The target is the bacterial circadian clock protein KaiB.

Target sequence: MSGSLNDRRPLNSDSWETEDVPPSLVLRLFVTGMTPRSLRAIAQITAICKETLQGTHQLEIIDIYQHPGLASENQIIASPTLLKVSPPPTVRLVGELSDRAGVLRSLGVSERD

Starting binder sequence: SEMLFAVERDAEGRPFLVIRDEDLNVLYRAPGKESRDALTFTDRDEDGNILISIRIALPPPSLLQ

The predicted pose of the binder on its target:
């Protein structure tokens, strides 16, 4: 009964491992290093998603130091920057993530709580 | 109301998502899975349904030990 899954060959895009239901919201958070400021920003966005949004959400955290090409491709010029990738329209929030209501308004989602 | 996200590792090196409040109390703790490209943490409800999937992109392999 133990140790049944020792083979890990996930397909590229399928590594997100959802229930065949597309996620309700796909976000990217660009940070510069895993500094205390970056970690607070991550916690703030995570909490907003968990407390106020319905459905399955995906959050990808990208360290600009480790992935400068991704930052350049997305025209990221400051950190932290929160990018709503899906659903359309694309939304970019630069540097101001502490205002929960403002973040929700910009993402186009209603507060559930 | 301030929360701090952290990745902690156990004695076997397994990553865990840990979120603390401003008094440093642990609010959430979930195991992570490490792949070649990312650390992935999945927060689930009591029924096992995925609420949020968090992926931290890992540095390119040539920069790792």
């Amino acid at each position: 009964m133990s140790g049944s899954l020792n083979d890990r060959r996930p397909l590229n895009s399928d590594s997100w491992e959802t229930e065949d239901v597309p996620p309700s919201l796909v976000l990217r958070l660009f940070v510069t290093g895993m500094t205390p400021r970056s970690l607070r920003a991550i916690a703030q966005i995570t909490a907003i998603c968990k407390e106020t949004l319905q459905g399955t959400h995906q959050l990808e955290i990208i360290d600009i130091y480790q992935h400068p090409g991704l930052a350049s491709e997305n025209q990221i010029i400051a950190s932290p920057t929160l990018l709503k990738v899906s659903p359309p329209p694309t939304v970019r929030l630069v540097g101001e993530l502490s205002d929960r209501a403002g973040v929700l308004r910009s993402l186009g989602v209603s507060e559930r709580d | 109301s301030e929360m701090l996200f952290a990745v902690e590792r156990d004695a076997e090196g397994r990553p865990f998502l840990v979120i603390r409040d401003e008094d440093l109390n642990v609010l959430y703790r979930a195991p992570g899975k490490e792949s070649r490209d990312a650390l992935t943490f999945t927060d689930r409800d009591e029924d096992g349904n995925i609420l949020i999937s968090i992926r931290i992109a890992l540095p390119p392999p040539s920069l790792l030990q």

All structures and binding outcomes described here come from computation rather than measurement.

## Design 1: I56H

The binder carrying I56H was predicted to bind far more weakly than the starting design, which remained the current lead. Ile56, on the binder's fifth strand, had rested against target Ile61, but with histidine the binder could not be placed reliably. A polar ring probably suited this hydrophobic contact poorly.

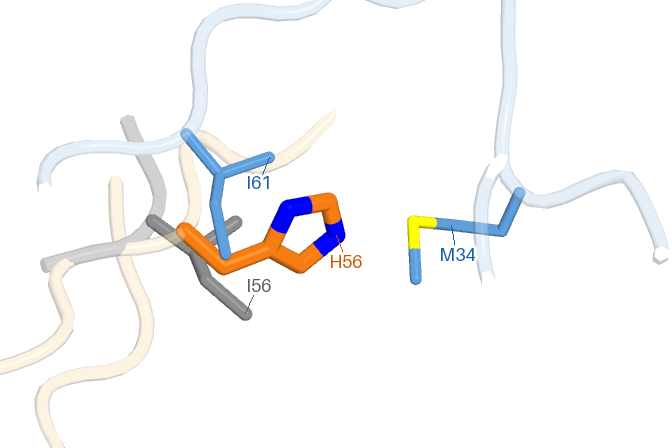
I56H near target Met34 and Ile61, with the old side chain gray, the new one orange and target residues blue. In every panel, a dashed line is a polar contact in that particular model; the discussion ignores those that don't recur across predictions.

## Design 2: A57P

A57P reinforced the modelled interaction and was carried forward. On the fifth strand, binder Ala57 had made a backbone hydrogen bond with target Ile61 and touched target His67. Proline, which has no amide hydrogen, lost that bond but lay against target Glu60 and His67, hydrogen bonding to the latter through its backbone. Binder Ile54 also reached target Ile61. The rigid ring may have steadied the end of the strand.

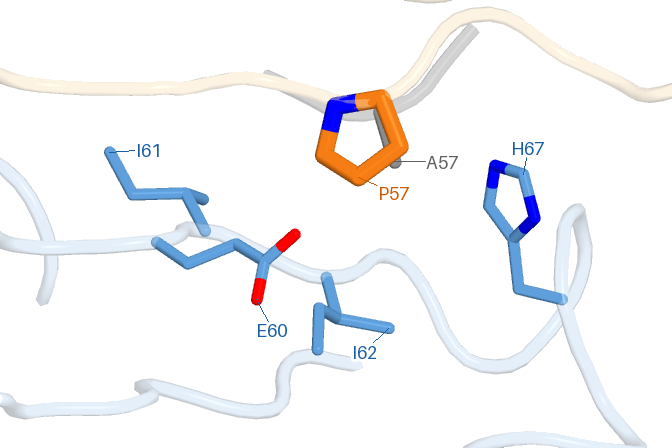
A57P beside target Glu60, Ile61, Ile62 and His67.

## Design 3: Y28S

The Y28S variant kept about the same predicted affinity and was not adopted. Tyr28, on the binder's third strand, had covered target Thr46 and Lys50. Serine instead hydrogen bonded to that lysine, which binder Ile52 now touched too. These gains may have offset the missing ring and small losses elsewhere.

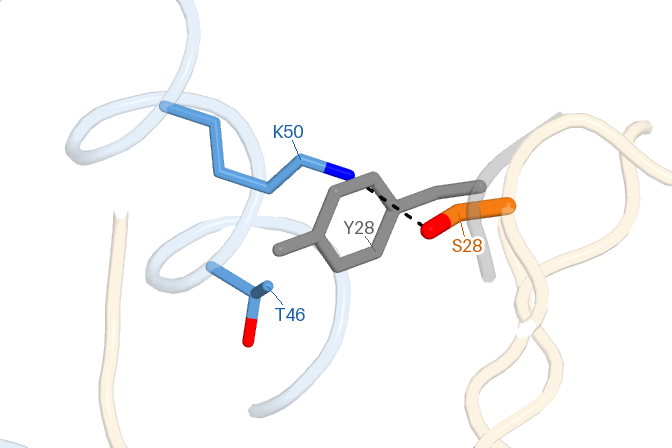
Y28S with target Thr46 and Lys50.

## Design 4: R44Q and P57M

The model suggested that R44Q with P57M left affinity lower than in the current lead. Binder position 44, on the fourth strand, made no lasting target contact before or after. Binder Met57 restored the backbone bond with target Ile61 but lost proline's contact with target Glu60 and its bond to target His67. Losing proline was the likelier cause, although neither mutation was tested alone.

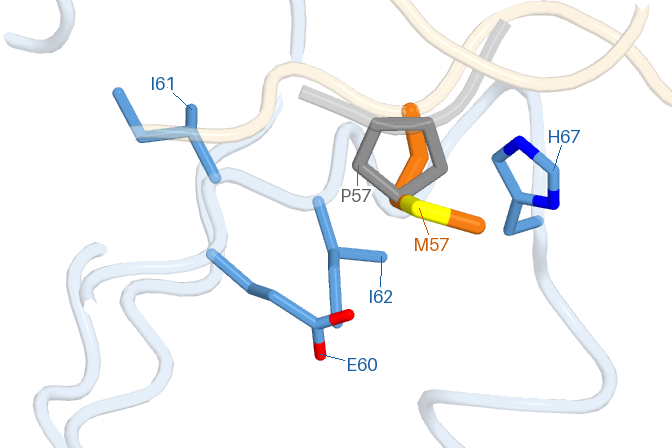
P57M among target Glu60, Ile61, Ile62 and His67.

## Design 5: D43V

Against the current lead, D43V was computed to be roughly equivalent, and it was not kept. Asp43, on the binder's fourth strand, had formed a salt bridge with target Lys50, whereas valine found no regular partner. The bridge apparently added little, as is common where water competes for charged groups.

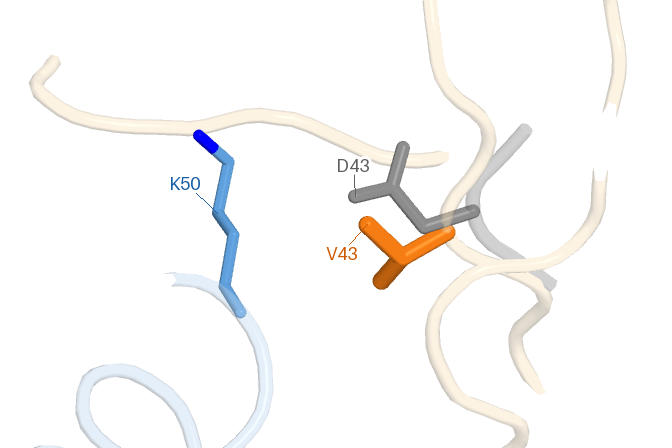
D43V near target Lys50.

## Design 6: Y28S and I56V

With Y28S and I56V, the binder underperformed the current lead in predicted binding. Binder Ser28 lost tyrosine's contact with target Thr46 and only grazed target Lys50, while binder Val56 still met target Ile61. Since Y28S alone had been tolerated, the loss pointed to I56V or to the combination. Valine, one carbon smaller, may have filled the hydrophobic contact less well.

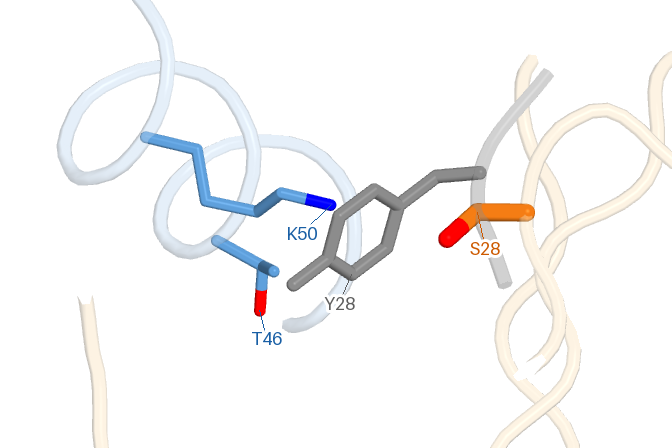
The Y28S mutation of this pair, with target Thr46 and Lys50.

## Design 7: M3G and R36H

Together, M3G and R36H strengthened the modelled interaction, and both entered the current lead. Met3, in the binder's opening loop, had lain along target Ala43, Gln44 and Ala47. Glycine only skimmed that helix, while binder Leu4 gained a contact with target Leu39. Binder loop position 36 had no persistent target contact in either form. The contacts did not clearly explain the gain, and neither mutation could be credited alone.

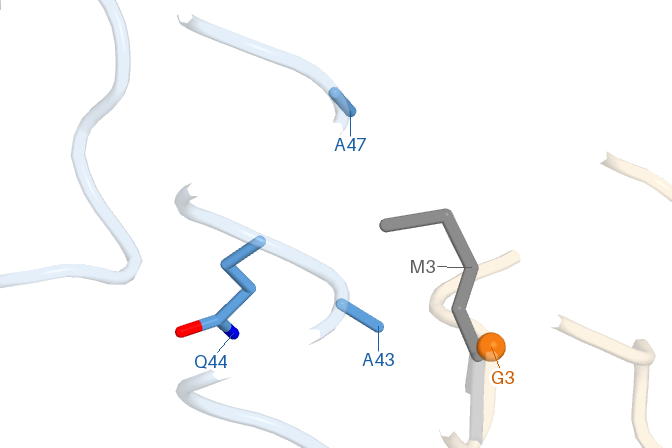
M3G beside target Ala43, Gln44 and Ala47.

## Design 8: R55V

The R55V variant lost predicted affinity and was set aside. Arg55, on the binder's fifth strand, had formed a salt bridge with target Glu60. Valine kept the backbone bonds with target Leu59 and Ile61 and touched target Gln58 and Glu60, but offered no charge. This bridge seemed to matter more than the one made by binder Asp43.

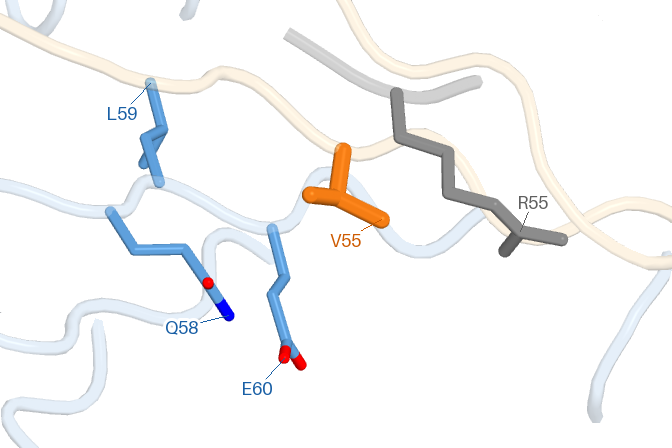
R55V across from target Gln58, Leu59 and Glu60.

## Design 9: I19E

In the model, I19E left affinity far below that of the current lead. Ile19, on the binder's second strand, had sat against Ala43 and Thr46 of the target helix. Glutamate held neither contact, and binder Phe5 lost its backbone bond with target Leu39. The cost of burying a charge probably disturbed the fit along the helix.

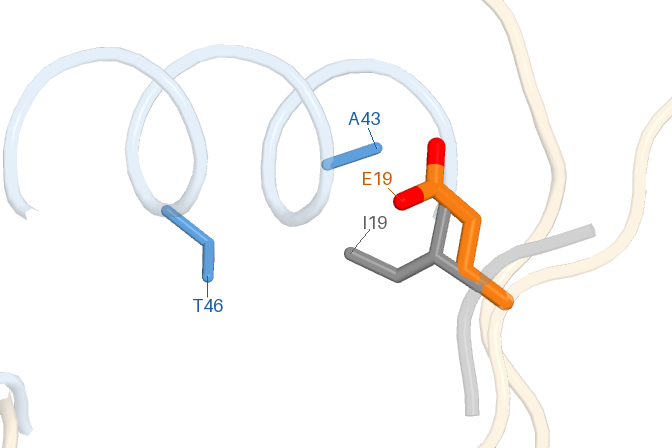
I19E facing target Ala43 and Thr46.

## Design 10: I54P

Compared with the current lead, I54P was predicted to be far worse. Binder Ile54 had nestled among target Thr46, Leu59 and Ile61, and with proline no dependable complex emerged. Unlike proline at the end of the fifth strand, proline in its middle likely distorted the backbone pairing, besides removing a large hydrophobic side chain.

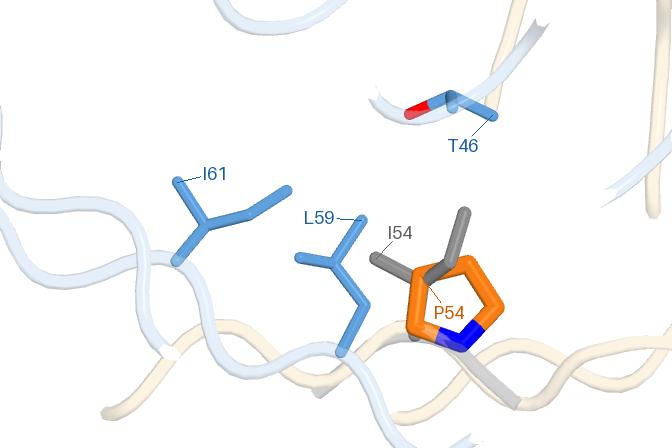
I54P among target Thr46, Leu59 and Ile61.

## Design 11: L4Y

The binder carrying L4Y roughly matched the current lead in predicted binding and did not replace it. On the binder's first strand, tyrosine preserved leucine's contacts with target Leu39 and Arg40 and added a hydrogen bond to that arginine. The new bond may simply have replaced one with water.

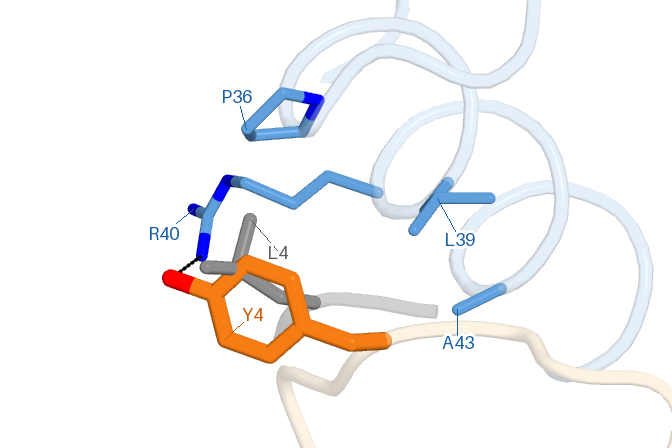
L4Y near target Pro36, Leu39, Arg40 and Ala43.

## Design 12: S53W

S53W undermined the modelled interaction and was dropped. On the binder's fifth strand, tryptophan retained serine's backbone bonds with target His57 and Leu59 and added contacts with target Trp16 and Gln58. Meanwhile, binder Asp43 lost its salt bridge, though that loss had been harmless earlier. The contacts left the decline unexplained, but more contact evidently did not guarantee a better design.

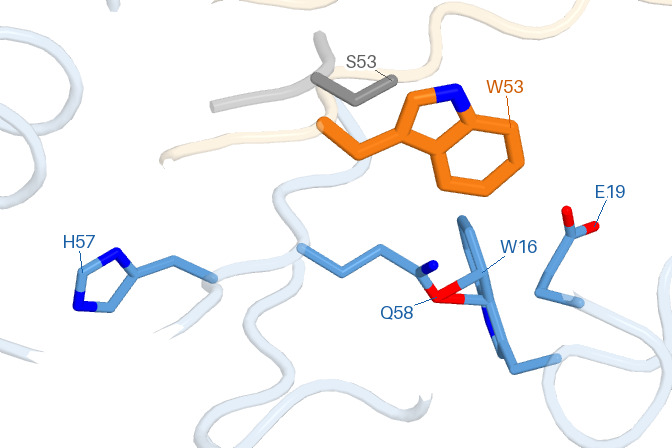
S53W with target Trp16, Glu19, His57 and Gln58.

## Design 13: P60D

The P60D variant held its predicted affinity about level, so the current lead stood. Pro60, in the binder's tail, had leaned on target His67. Aspartate scarcely reached that histidine, but the backbone of binder Pro57 formed a hydrogen bond to it, perhaps compensating.

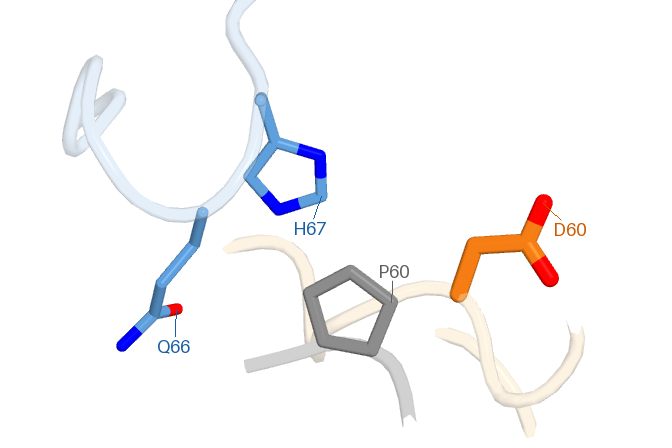
P60D near target Gln66 and His67.

## Design 14: I54Q and P59L

The model suggested that I54Q with P59L left affinity far lower, and neither was kept. Binder Ile54 had contacted target Thr46, Leu59 and Ile61, and binder Pro59, in the tail, had touched target Gln66. The variant had no trustworthy docked arrangement. A polar glutamine at a hydrophobic site was the more plausible cause, though P59L could have contributed.

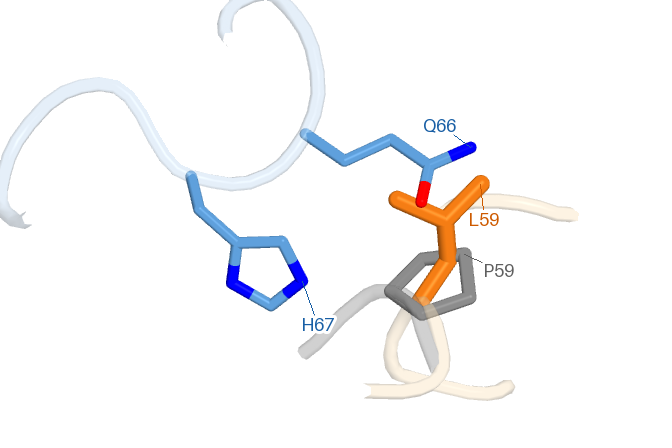
P59L near target Gln66 and His67, with the variant laid onto the earlier design's pose.

## Design 15: P60T

Against the current lead, P60T was computed to be better, and it was carried forward. Threonine gave up proline's contact with target His67 and only brushed target Gln66. The backbones of binder Pro57 and Pro59 now bonded to target His67 in place of binder Leu58, and binder Pro61 reached target Met34. The benefit probably came from a rearranged tail more than from threonine's own contacts.

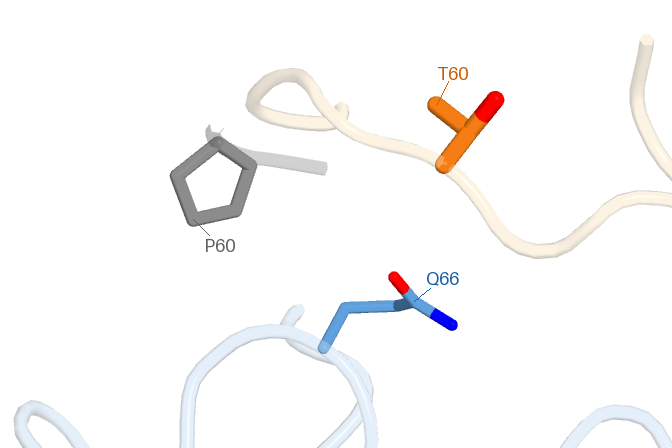
P60T near target Gln66, with the old binder laid onto the new pose.

## Design 16: G3M and L17Y

The binder carrying G3M and L17Y outperformed the current lead in predicted binding, and both were kept. Restored binder Met3 again spanned target Ala43, Gln44 and Ala47. On the second strand, binder Tyr17 reached target Thr46, where leucine had made no lasting contact, and binder Glu2 gained a salt bridge with target Arg40. Fuller coverage of the helix may have explained the gain, but the two mutations' shares could not be separated.

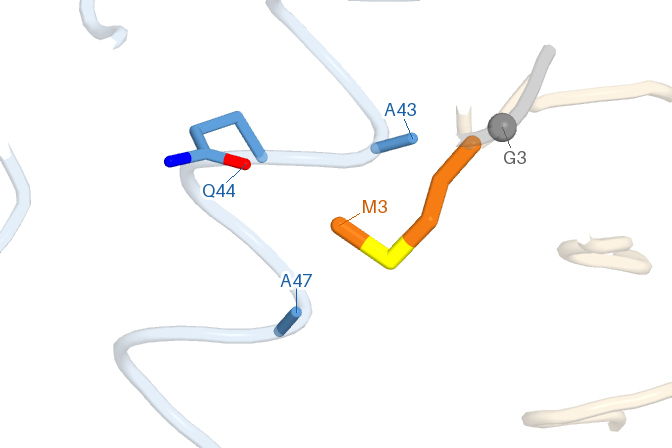
G3M beside target Ala43, Gln44 and Ala47.

## What the predictions favored

Design 16 was the best overall and was predicted to bind far better than the start. It carried L17Y, R36H, A57P and P60T, with position 3 back at methionine.

Final binder sequence: SEMLFAVERDAEGRPFYVIRDEDLNVLYRAPGKESHDALTFTDRDEDGNILISIRIPLPTPSLLQ

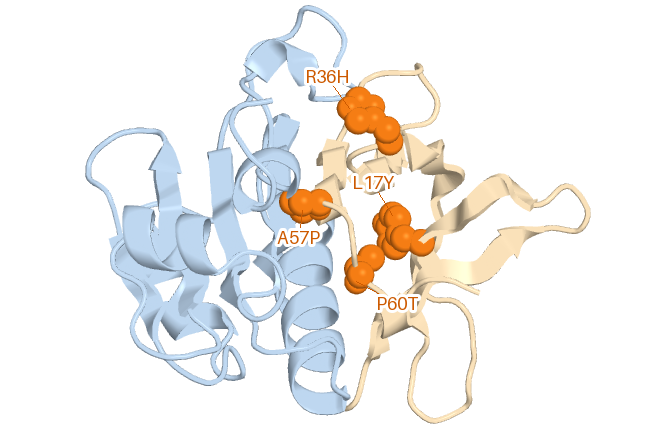
The final complex, with the target pale blue, the binder pale orange and side chains that differ from the start as orange spheres.

The predictions favored a binder strand paired through its backbone with target His57, Leu59 and Ile61. Along it, they preferred hydrophobic isoleucines at binder positions 54 and 56, a positive Arg55 opposite target Glu60, a small serine over tryptophan at 53, and proline at 57, where the strand ended. Against the target helix, they favored hydrophobic binder Ile19, supported by Met3 and Tyr17 as a pair. In the binder's tail, threonine at 60 did better than proline or aspartate, while binder positions 4, 28 and 43 tolerated the single mutations tried.

The changes to avoid, by these predictions, were charged or polar side chains at the binder's central hydrophobic positions, proline in the middle of its pairing strand, and loss of the positive charge facing target Glu60.